Mutating a minibinder against an alphaproteobacterial dehydrogenase

A tryptophan, with its broad indole ring and single hydrogen-bond donor, sits on a helix of the target, a dehydrogenase from Alphaproteobacteria (the sequence may be one domain of it). The binder is a 67-residue miniprotein. Every structure here is computed, and every statement about binding is inferred from those models, with nothing measured.

Target: MRYLCLVCFDGKQINTMPPAEWERLVRESAEYDRELQRLGHYVHAEALQSPDTATTVRMRNGKMSATDGPFAELKEQVAGFILIEAADLNEAMRIGANIPLARIGSVEVRPVMEF

Starting binder: SRDEDRFIFRVYMRFFLQSVPNLPGKKLDERAEAILRIFDEEDFSPDFLPEAKKEFLELVKEFKEAQ

A model of the two together, with the target as the first chain:
Amino acid sequence: MRYLCLVCFDGKQINTMPPAEWERLVRESAEYDRELQRLGHYVHAEALQSPDTATTVRMRNGKMSATDGPFAELKEQVAGFILIEAADLNEAMRIGANIPLARIGSVEVRPVMEF
Amino acid sequence: SRDEDRFIFRVYMRFFLQSVPNLPGKKLDERAEAILRIFDEEDFSPDFLPEAKKEFLELVKEFKEAQ
Repeated sequence: MRYLCLVCFDGKQINTMPPAEWERLVRESAEYDRELQRLGHYVHAEALQSPDTATTVRMRNGKMSATDGPFAELKEQVAGFILIEAADLNEAMRIGANIPLARIGSVEVRPVMEF
Repeated sequence: SRDEDRFIFRVYMRFFLQSVPNLPGKKLDERAEAILRIFDEEDFSPDFLPEAKKEFLELVKEFKEAQ
């Protein structure tokens, strides 16, 4: 069963992180992605550009509008996602909690609609 | 293998890109240097390592020029 892990954090926290801490986080994150791939959990993942590059578009009564920024202005913003294969929600939550960025932000785990 | 090398390279690019949009140039250089050290420690095939470094440094250059 597939689960989408939305990885969220405050970009300012990453930007001000001490260099040694940042390097350790990068190494741990890459090691974890290798492990997920080896175990058959890794489906696909992407990083997103900064939330200030986002545009929110709407269509109302046939009229399109576009507003700069994400649709929700939160301290922690979506920075990327990982699509995983897991047996159940409990396993998916364990995978999500062990994403290294979960230590400084949040990981929202949501089942993909099957069929 | 080249597929494994490409996977790991893309993983590092993903994490690097998450952390650069608002960095001042000095911190950007520090993080780029950390990635280069990491590449030297990875088990990249010999032909892939120079390619990975070249591709990464072009990305860093483009980002610095956009600031």

The tryptophan is target Trp22, and its helix continues through Val26, Ala30, Asp33 and Arg34, with strands nearby. The binder meets this site with two helices and their adjoining loops. Each mutant is made from, and compared with, the parent, meaning the best design so far.

1. In terms of predicted binding, p.Glu42Phe is a step backward from the parent. Binder Glu42, in the loop after helix 2, forms a salt bridge with target Arg34. Phenylalanine instead lies against target Ala30, Glu31 and Arg34, and binder Asp5 takes up a salt bridge with the arginine. Meanwhile binder Arg14 loses its hydrogen bond to target Tyr42. The new packing apparently fails to repay the disturbed polar contacts.

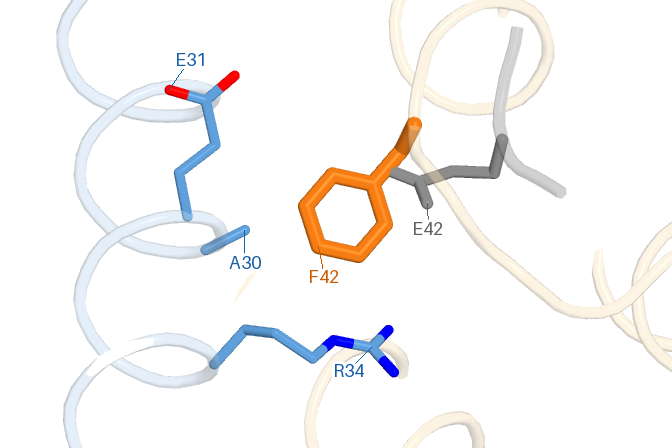
The p.Glu42Phe site with target Ala30, Glu31 and Arg34; in the close-ups, old side chains are gray, new ones orange and target residues blue. Only one of the repeated predictions is pictured each time, with dashes for its possible hydrogen bonds; the discussion ignores those that don't recur across predictions.

2. Modelled binding after p.Phe7Tyr is far worse than that of the parent. Phe7, on binder helix 1, rests against target Asp33, Gln37 and Tyr42. With tyrosine, the binder has no reliable placement. The added hydroxyl may lack room or a partner, but the contacts cannot settle this.

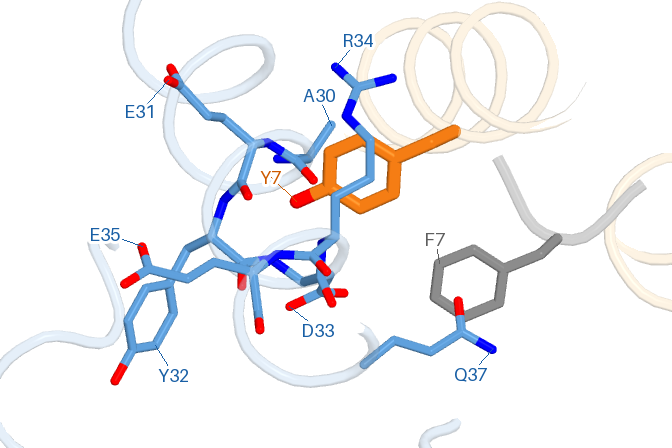
The p.Phe7Tyr mutant overlaid on the parent's pose, near target Asp33, Arg34 and Gln37.

3. Carrying p.Arg31Val/p.Ala34Asn, the binder is expected to attach much less firmly. Arg31, on binder helix 2, lies against target Trp22 and hydrogen-bonds to the backbone of target Ile14. Valine keeps the packing but cannot supply the bond. Binder Asn34 only grazes target Glu23, against which alanine packed, and binder Phe16 loses Trp22. The missing bond is a plausible cause, although the mutations are not separated.

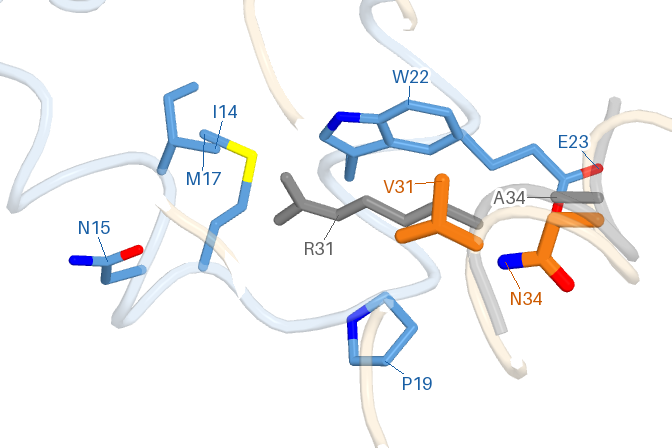
The p.Arg31Val/p.Ala34Asn sites with target Ile14, Trp22 and Glu23.

4. If p.Asn22Gly is applied, predicted binding goes up. Asn22, in the loop between the binder's helices, merely brushes target Asn15, Ser50 and Asp52, and glycine only skims Asn15. Elsewhere, binder Phe15 gains packing on target Trp22 and Leu25, while binder Ala34 slips from target Glu23. Glycine allows unusual backbone angles, which may let helix 1 settle more closely. This mutant becomes the parent.

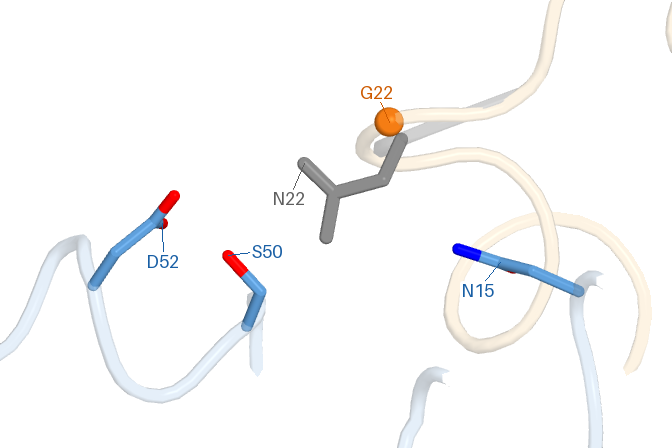
The p.Asn22Gly site with target Asn15, Ser50 and Asp52.

5. For computed binding, p.Phe7Leu/p.Phe15His is a large step backward. Both phenylalanines lie on binder helix 1, Phe7 against target Asp33, Gln37 and Tyr42, and Phe15 among target Trp22, Leu25, Val26, Ser29 and Leu101. The mutant finds no dependable pose. Leucine lacks the flat ring and histidine brings polarity to a largely nonpolar pocket, so either could be responsible.

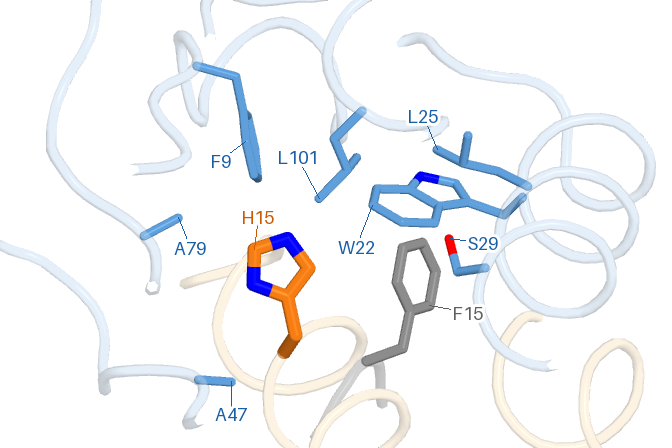
The p.Phe15His site with target Trp22, Leu25, Ser29 and Leu101.

6. Predicted binding after p.Arg31Gln is far below the parent's. Like valine, glutamine stays against target Trp22 but loses the bond to the backbone of target Ile14. Binder Pro21 also loses its backbone hydrogen bond to target Asn15, and a new bond from binder Lys27 to the backbone of target Met17 does not compensate. This single mutation suggests that arginine's reach and charged tip matter.

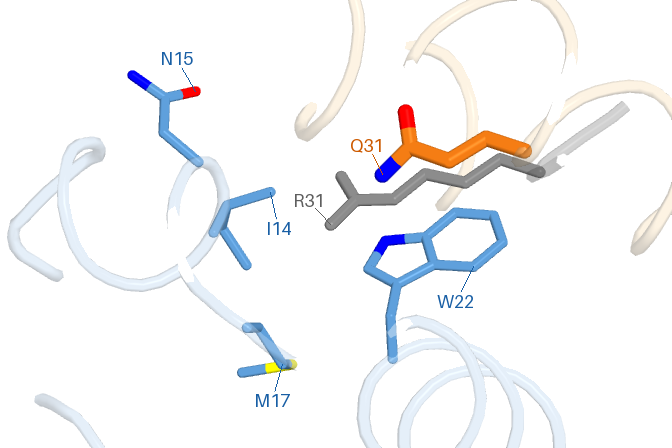
The p.Arg31Gln site with target Ile14, Asn15, Met17 and Trp22.

7. With p.Ile8Ala, the binder is predicted to hold the target much less firmly. Ile8, on binder helix 1, packs against target Arg34, which alanine's methyl group scarcely reaches. No other contact changes, so the likely cost is the lost engagement of this arginine.

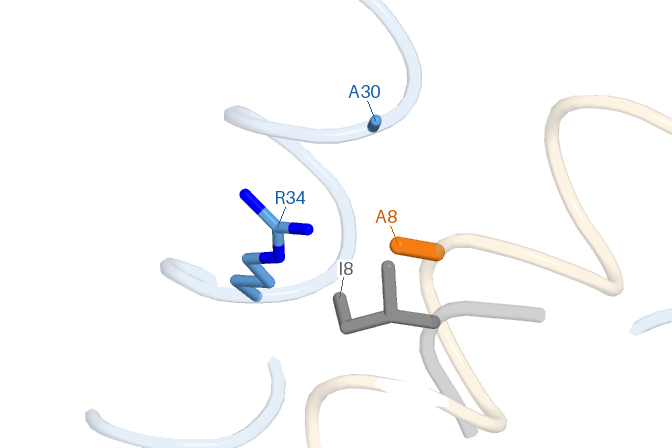
The p.Ile8Ala site with target Ala30 and Arg34.

8. If p.Ser19Gly is introduced, modelled binding drops sharply. Ser19, at the end of binder helix 1, both touches target Trp22 and hydrogen-bonds to it. The glycine mutant cannot be placed with confidence. Removing the hydroxyl removes a partner for the tryptophan, and glycine may also loosen the helix.

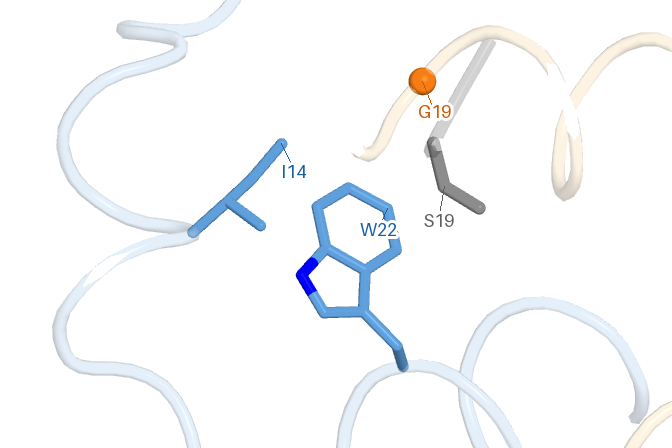
The p.Ser19Gly site with target Ile14 and Trp22.

9. In terms of expected binding, p.Tyr12Trp/p.Arg14Asn falls far behind the parent. On binder helix 1, Tyr12 covers target Val26 and Ala30. Binder Arg14 forms a salt bridge with target Asp33, hydrogen-bonds to target Tyr42 and lies along the strand from Ala45 to Ala47. No credible pose emerges. Asparagine lacks arginine's length and charge, and tryptophan may crowd the target helix, but their effects cannot be told apart.

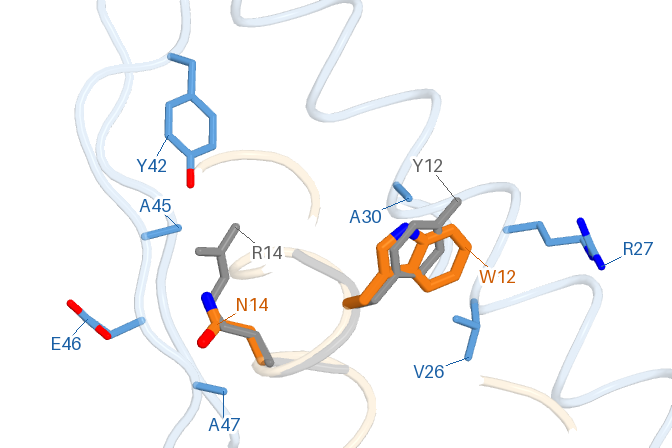
The p.Tyr12Trp/p.Arg14Asn sites with target Val26, Ala30, Tyr42 and Glu46.

10. Computed binding after p.Arg31Met/p.Ala34Gln is much worse than the parent's. Methionine is long, but cannot donate binder Arg31's hydrogen bond to the backbone of target Ile14. Glutamine adds bulk where binder Ala34 lightly touches target Trp22 and Glu23. The pose is uncertain, and the result fits a need for arginine without isolating it.

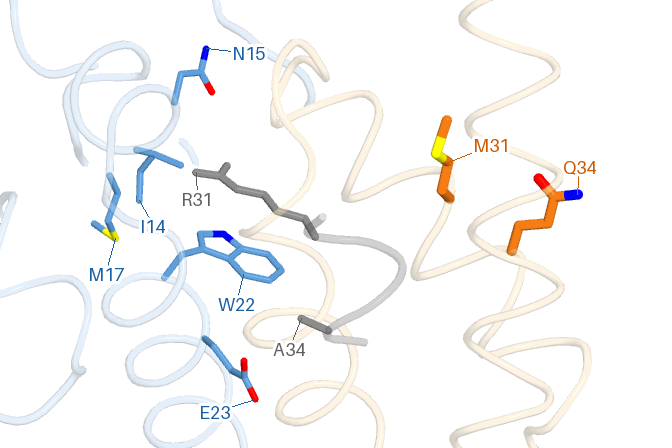
The p.Arg31Met/p.Ala34Gln mutant overlaid on the parent's pose, near target Ile14, Trp22 and Glu23.

11. Carrying p.Phe15Leu/p.Glu42Arg, the binder is expected to attach far less firmly. Leucine offers less surface than binder Phe15 to the pocket around target Leu25 and Leu101. Binder Arg42 puts a positive charge where glutamate paired with target Arg34. The model gives no trustworthy complex, and poorer filling, charge repulsion or both could account for that.

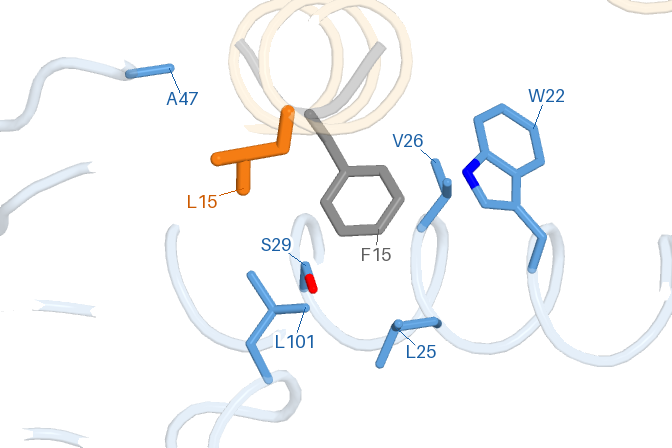
The p.Phe15Leu site overlaid on the parent's pose, with target Trp22, Leu25, Val26 and Leu101.

12. If p.Arg14His is applied, predicted binding falls steeply. The mutant has no well-defined placement. Histidine is shorter than arginine and mostly uncharged at neutral pH, so it probably cannot link target Asp33 and Tyr42 while lying along the strand. Here the loss belongs to binder position 14 alone.

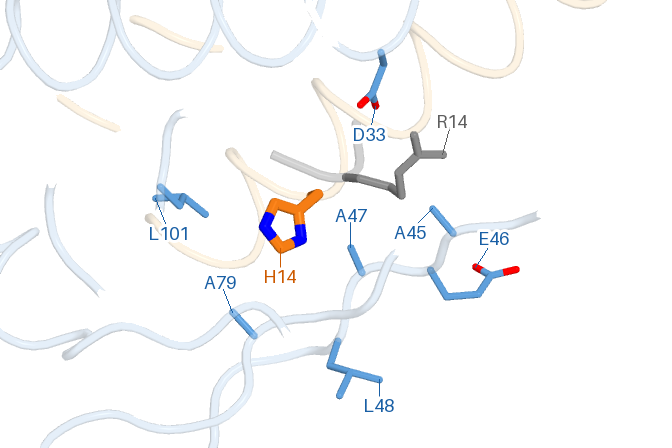
The p.Arg14His site with target Asp33, Ala45, Glu46 and Ala47.

13. For modelled binding, p.Phe15Tyr is a major step backward. Tyrosine keeps target Val26 and Ser29 but loses Trp22, Leu25 and Leu101, and the backbone bond from binder Pro21 to target Asn15 disappears. The pocket seems to reject the hydroxyl. Together with the histidine and leucine mutants, this points to a preference for a full-sized, wholly nonpolar ring.

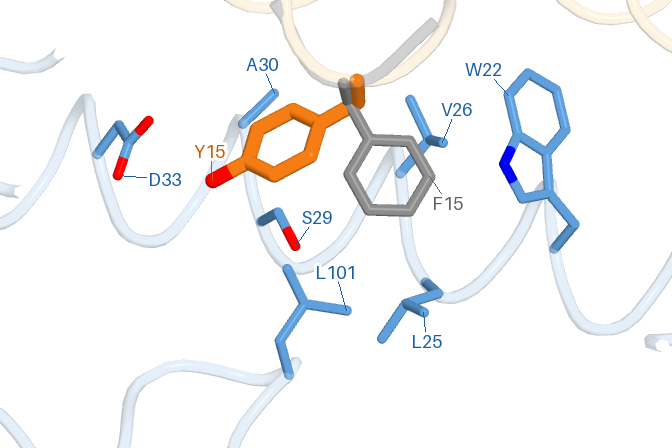
The p.Phe15Tyr site with target Trp22, Leu25, Val26, Ser29 and Leu101.

14. Expected binding after p.Arg10Phe/p.Phe16Leu is far worse than that of the parent. On binder helix 1, Arg10 forms a salt bridge with target Glu46, and Phe16 leans on target Trp22. The mutations remove a charge and an aromatic partner for the indole, and no convincing pose remains. Neither can be singled out.

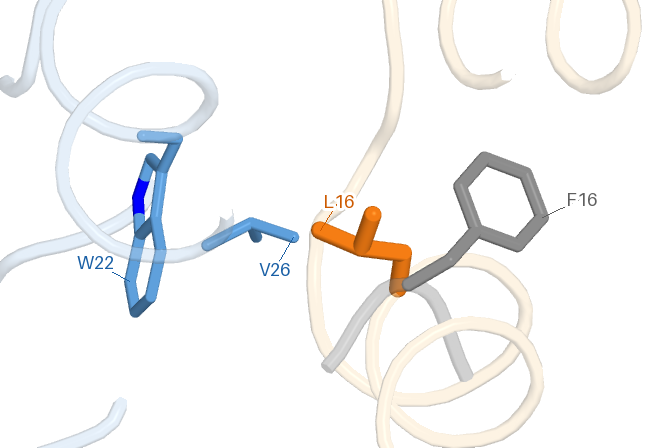
The p.Phe16Leu site with target Trp22 and Val26.

15. With p.Gln18Met/p.Ile35Met, the binder is predicted to attach more firmly. On binder helix 1, Met18 gives up glutamine's hydrogen bond to the backbone of target Ala79 and packs on that residue, while keeping target Phe9 and Ala47. On binder helix 2, Met35 keeps target Trp22 and also reaches Val26. Binder Phe15 and Ser19 now touch target Ile14. Flexible nonpolar chains appear to suit these hydrophobic surfaces, though the credit belongs to the pair. Both pass into the new parent.

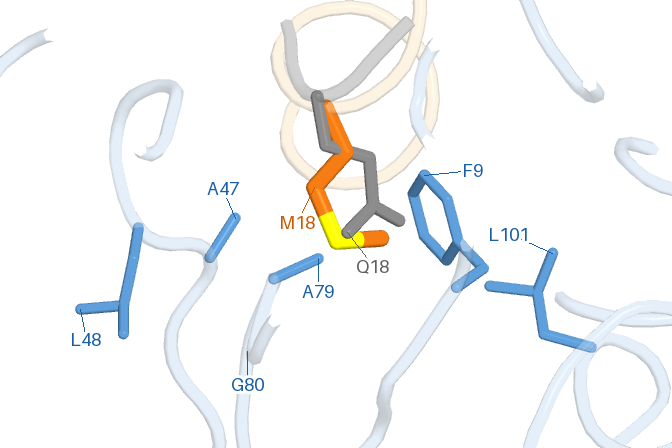
The p.Gln18Met site with target Phe9, Ala47, Ala79 and Leu101.

16. If p.Leu23Ala is introduced, computed binding goes down. Leu23, in the binder's connecting loop, rests on target Asn15, which alanine hardly touches. Binder Lys27 gains a hydrogen bond to the backbone of target Met17, but this seems too little to replace the leucine's packing.

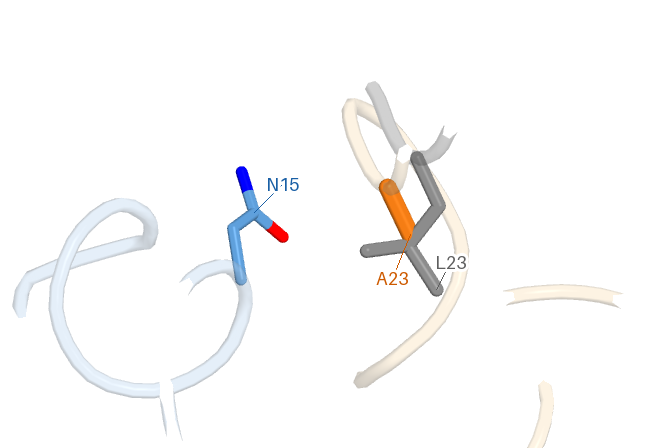
The p.Leu23Ala site with target Asn15.

17. In terms of predicted binding, p.Ile8Thr/p.Val11Ser is an improvement over the parent. Binder Thr8 hydrogen-bonds to target Arg34, where isoleucine only packed. Binder Ser11 keeps valine's contacts with target Ala30 and Asp33 and adds a hydrogen bond to the aspartate. Binder Phe7 gains Arg34, and binder Arg14 regains its salt bridge with Asp33. Small hydroxyl groups appear to suit this charged stretch, and threonine, unlike alanine, still engages the arginine. The mutations are tested only together, and both are kept.

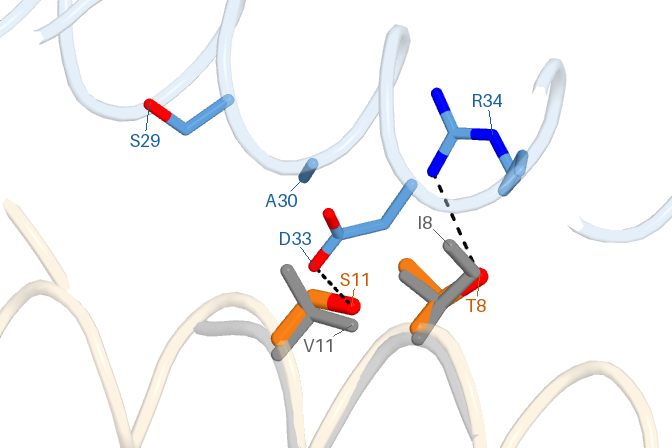
The p.Ile8Thr/p.Val11Ser sites with target Ala30, Asp33 and Arg34.

18. Modelled binding after p.Leu23His is worse than that of the parent. Histidine makes no lasting contact with the target. Binder Pro21 and Lys27 lose their hydrogen bonds to target Asn15, and Pro21 leaves target Ser50 to pack on Asn15 instead. Since alanine also fares worse, leucine's nonpolar bulk probably helps seat this loop.

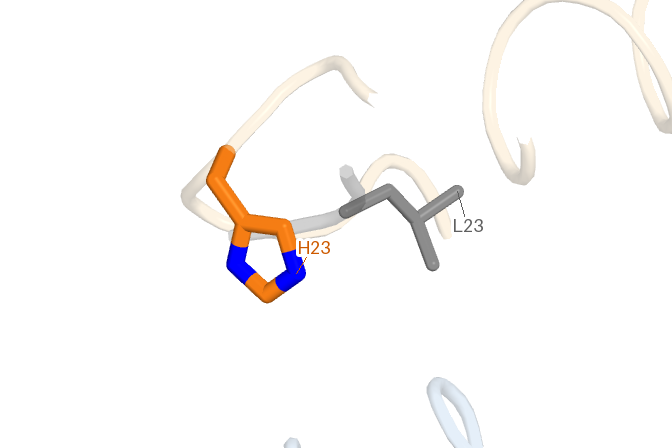
The p.Leu23His site, with the parent overlaid on the mutant's pose and no target residue close enough to draw.

19. Carrying p.Asp3Glu/p.Ser19Thr, the binder is expected to attach about as firmly as the parent. Binder position 3 makes no steady target contact with either acid. Binder Thr19 preserves the hydrogen bond to target Trp22 and the contact with target Ile14, although its packing on Trp22 is lost, as is that of binder Phe15 on Ile14. The contrast with glycine suggests that the hydroxyl is the useful feature. The parent is retained.

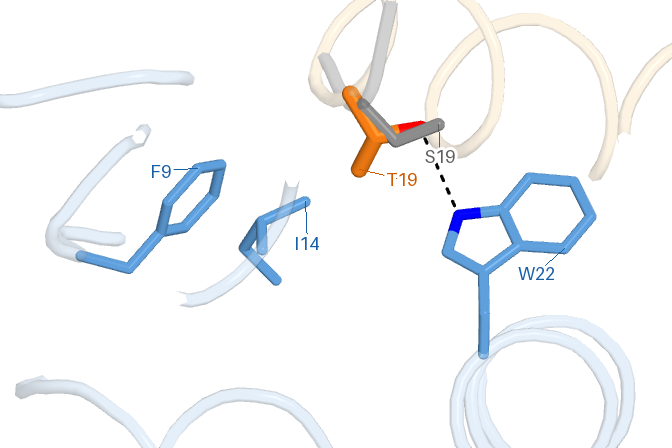
The p.Ser19Thr site with target Phe9, Ile14 and Trp22.

The best design overall is mutant 17, which carries p.Ile8Thr/p.Val11Ser/p.Gln18Met/p.Asn22Gly/p.Ile35Met. Its interface is modelled with confidence, and its predicted binding is far better than that of the starting binder.

Final binder: SRDEDRFTFRSYMRFFLMSVPGLPGKKLDERAEAMLRIFDEEDFSPDFLPEAKKEFLELVKEFKEAQ

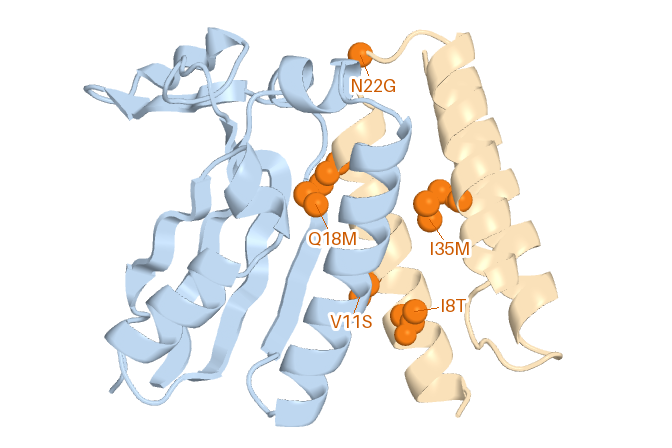
The whole final complex, with the target pale blue, the binder pale orange and the side chains that differ from the start as orange spheres.

Against this target, the predictions favor nonpolar packing around its Trp22 and on the neighboring strands. Binder Phe15 fills the central pocket, supported by Phe16 and by methionines at positions 18 and 35, the latter two tested as a pair. The same region calls for well-placed polar groups on the binder: a serine or threonine hydroxyl at 19 for the tryptophan, and arginine at 31 for the backbone of target Ile14. In the binder's loop, the models prefer glycine at 22 and leucine at 23.

Around target Asp33 and Arg34, the predictions favor charge pairing and hydrogen bonds, supplied by binder Arg14, Glu42 and the combination of Thr8 and Ser11, with Phe7 packed alongside. They argue against adding a hydroxyl to binder Phe7 or Phe15, replacing Arg14 or Arg31 with shorter or neutral side chains, exchanging Glu42 for an aromatic ring, and trimming positions 8, 19 or 23 until they no longer reach their partners.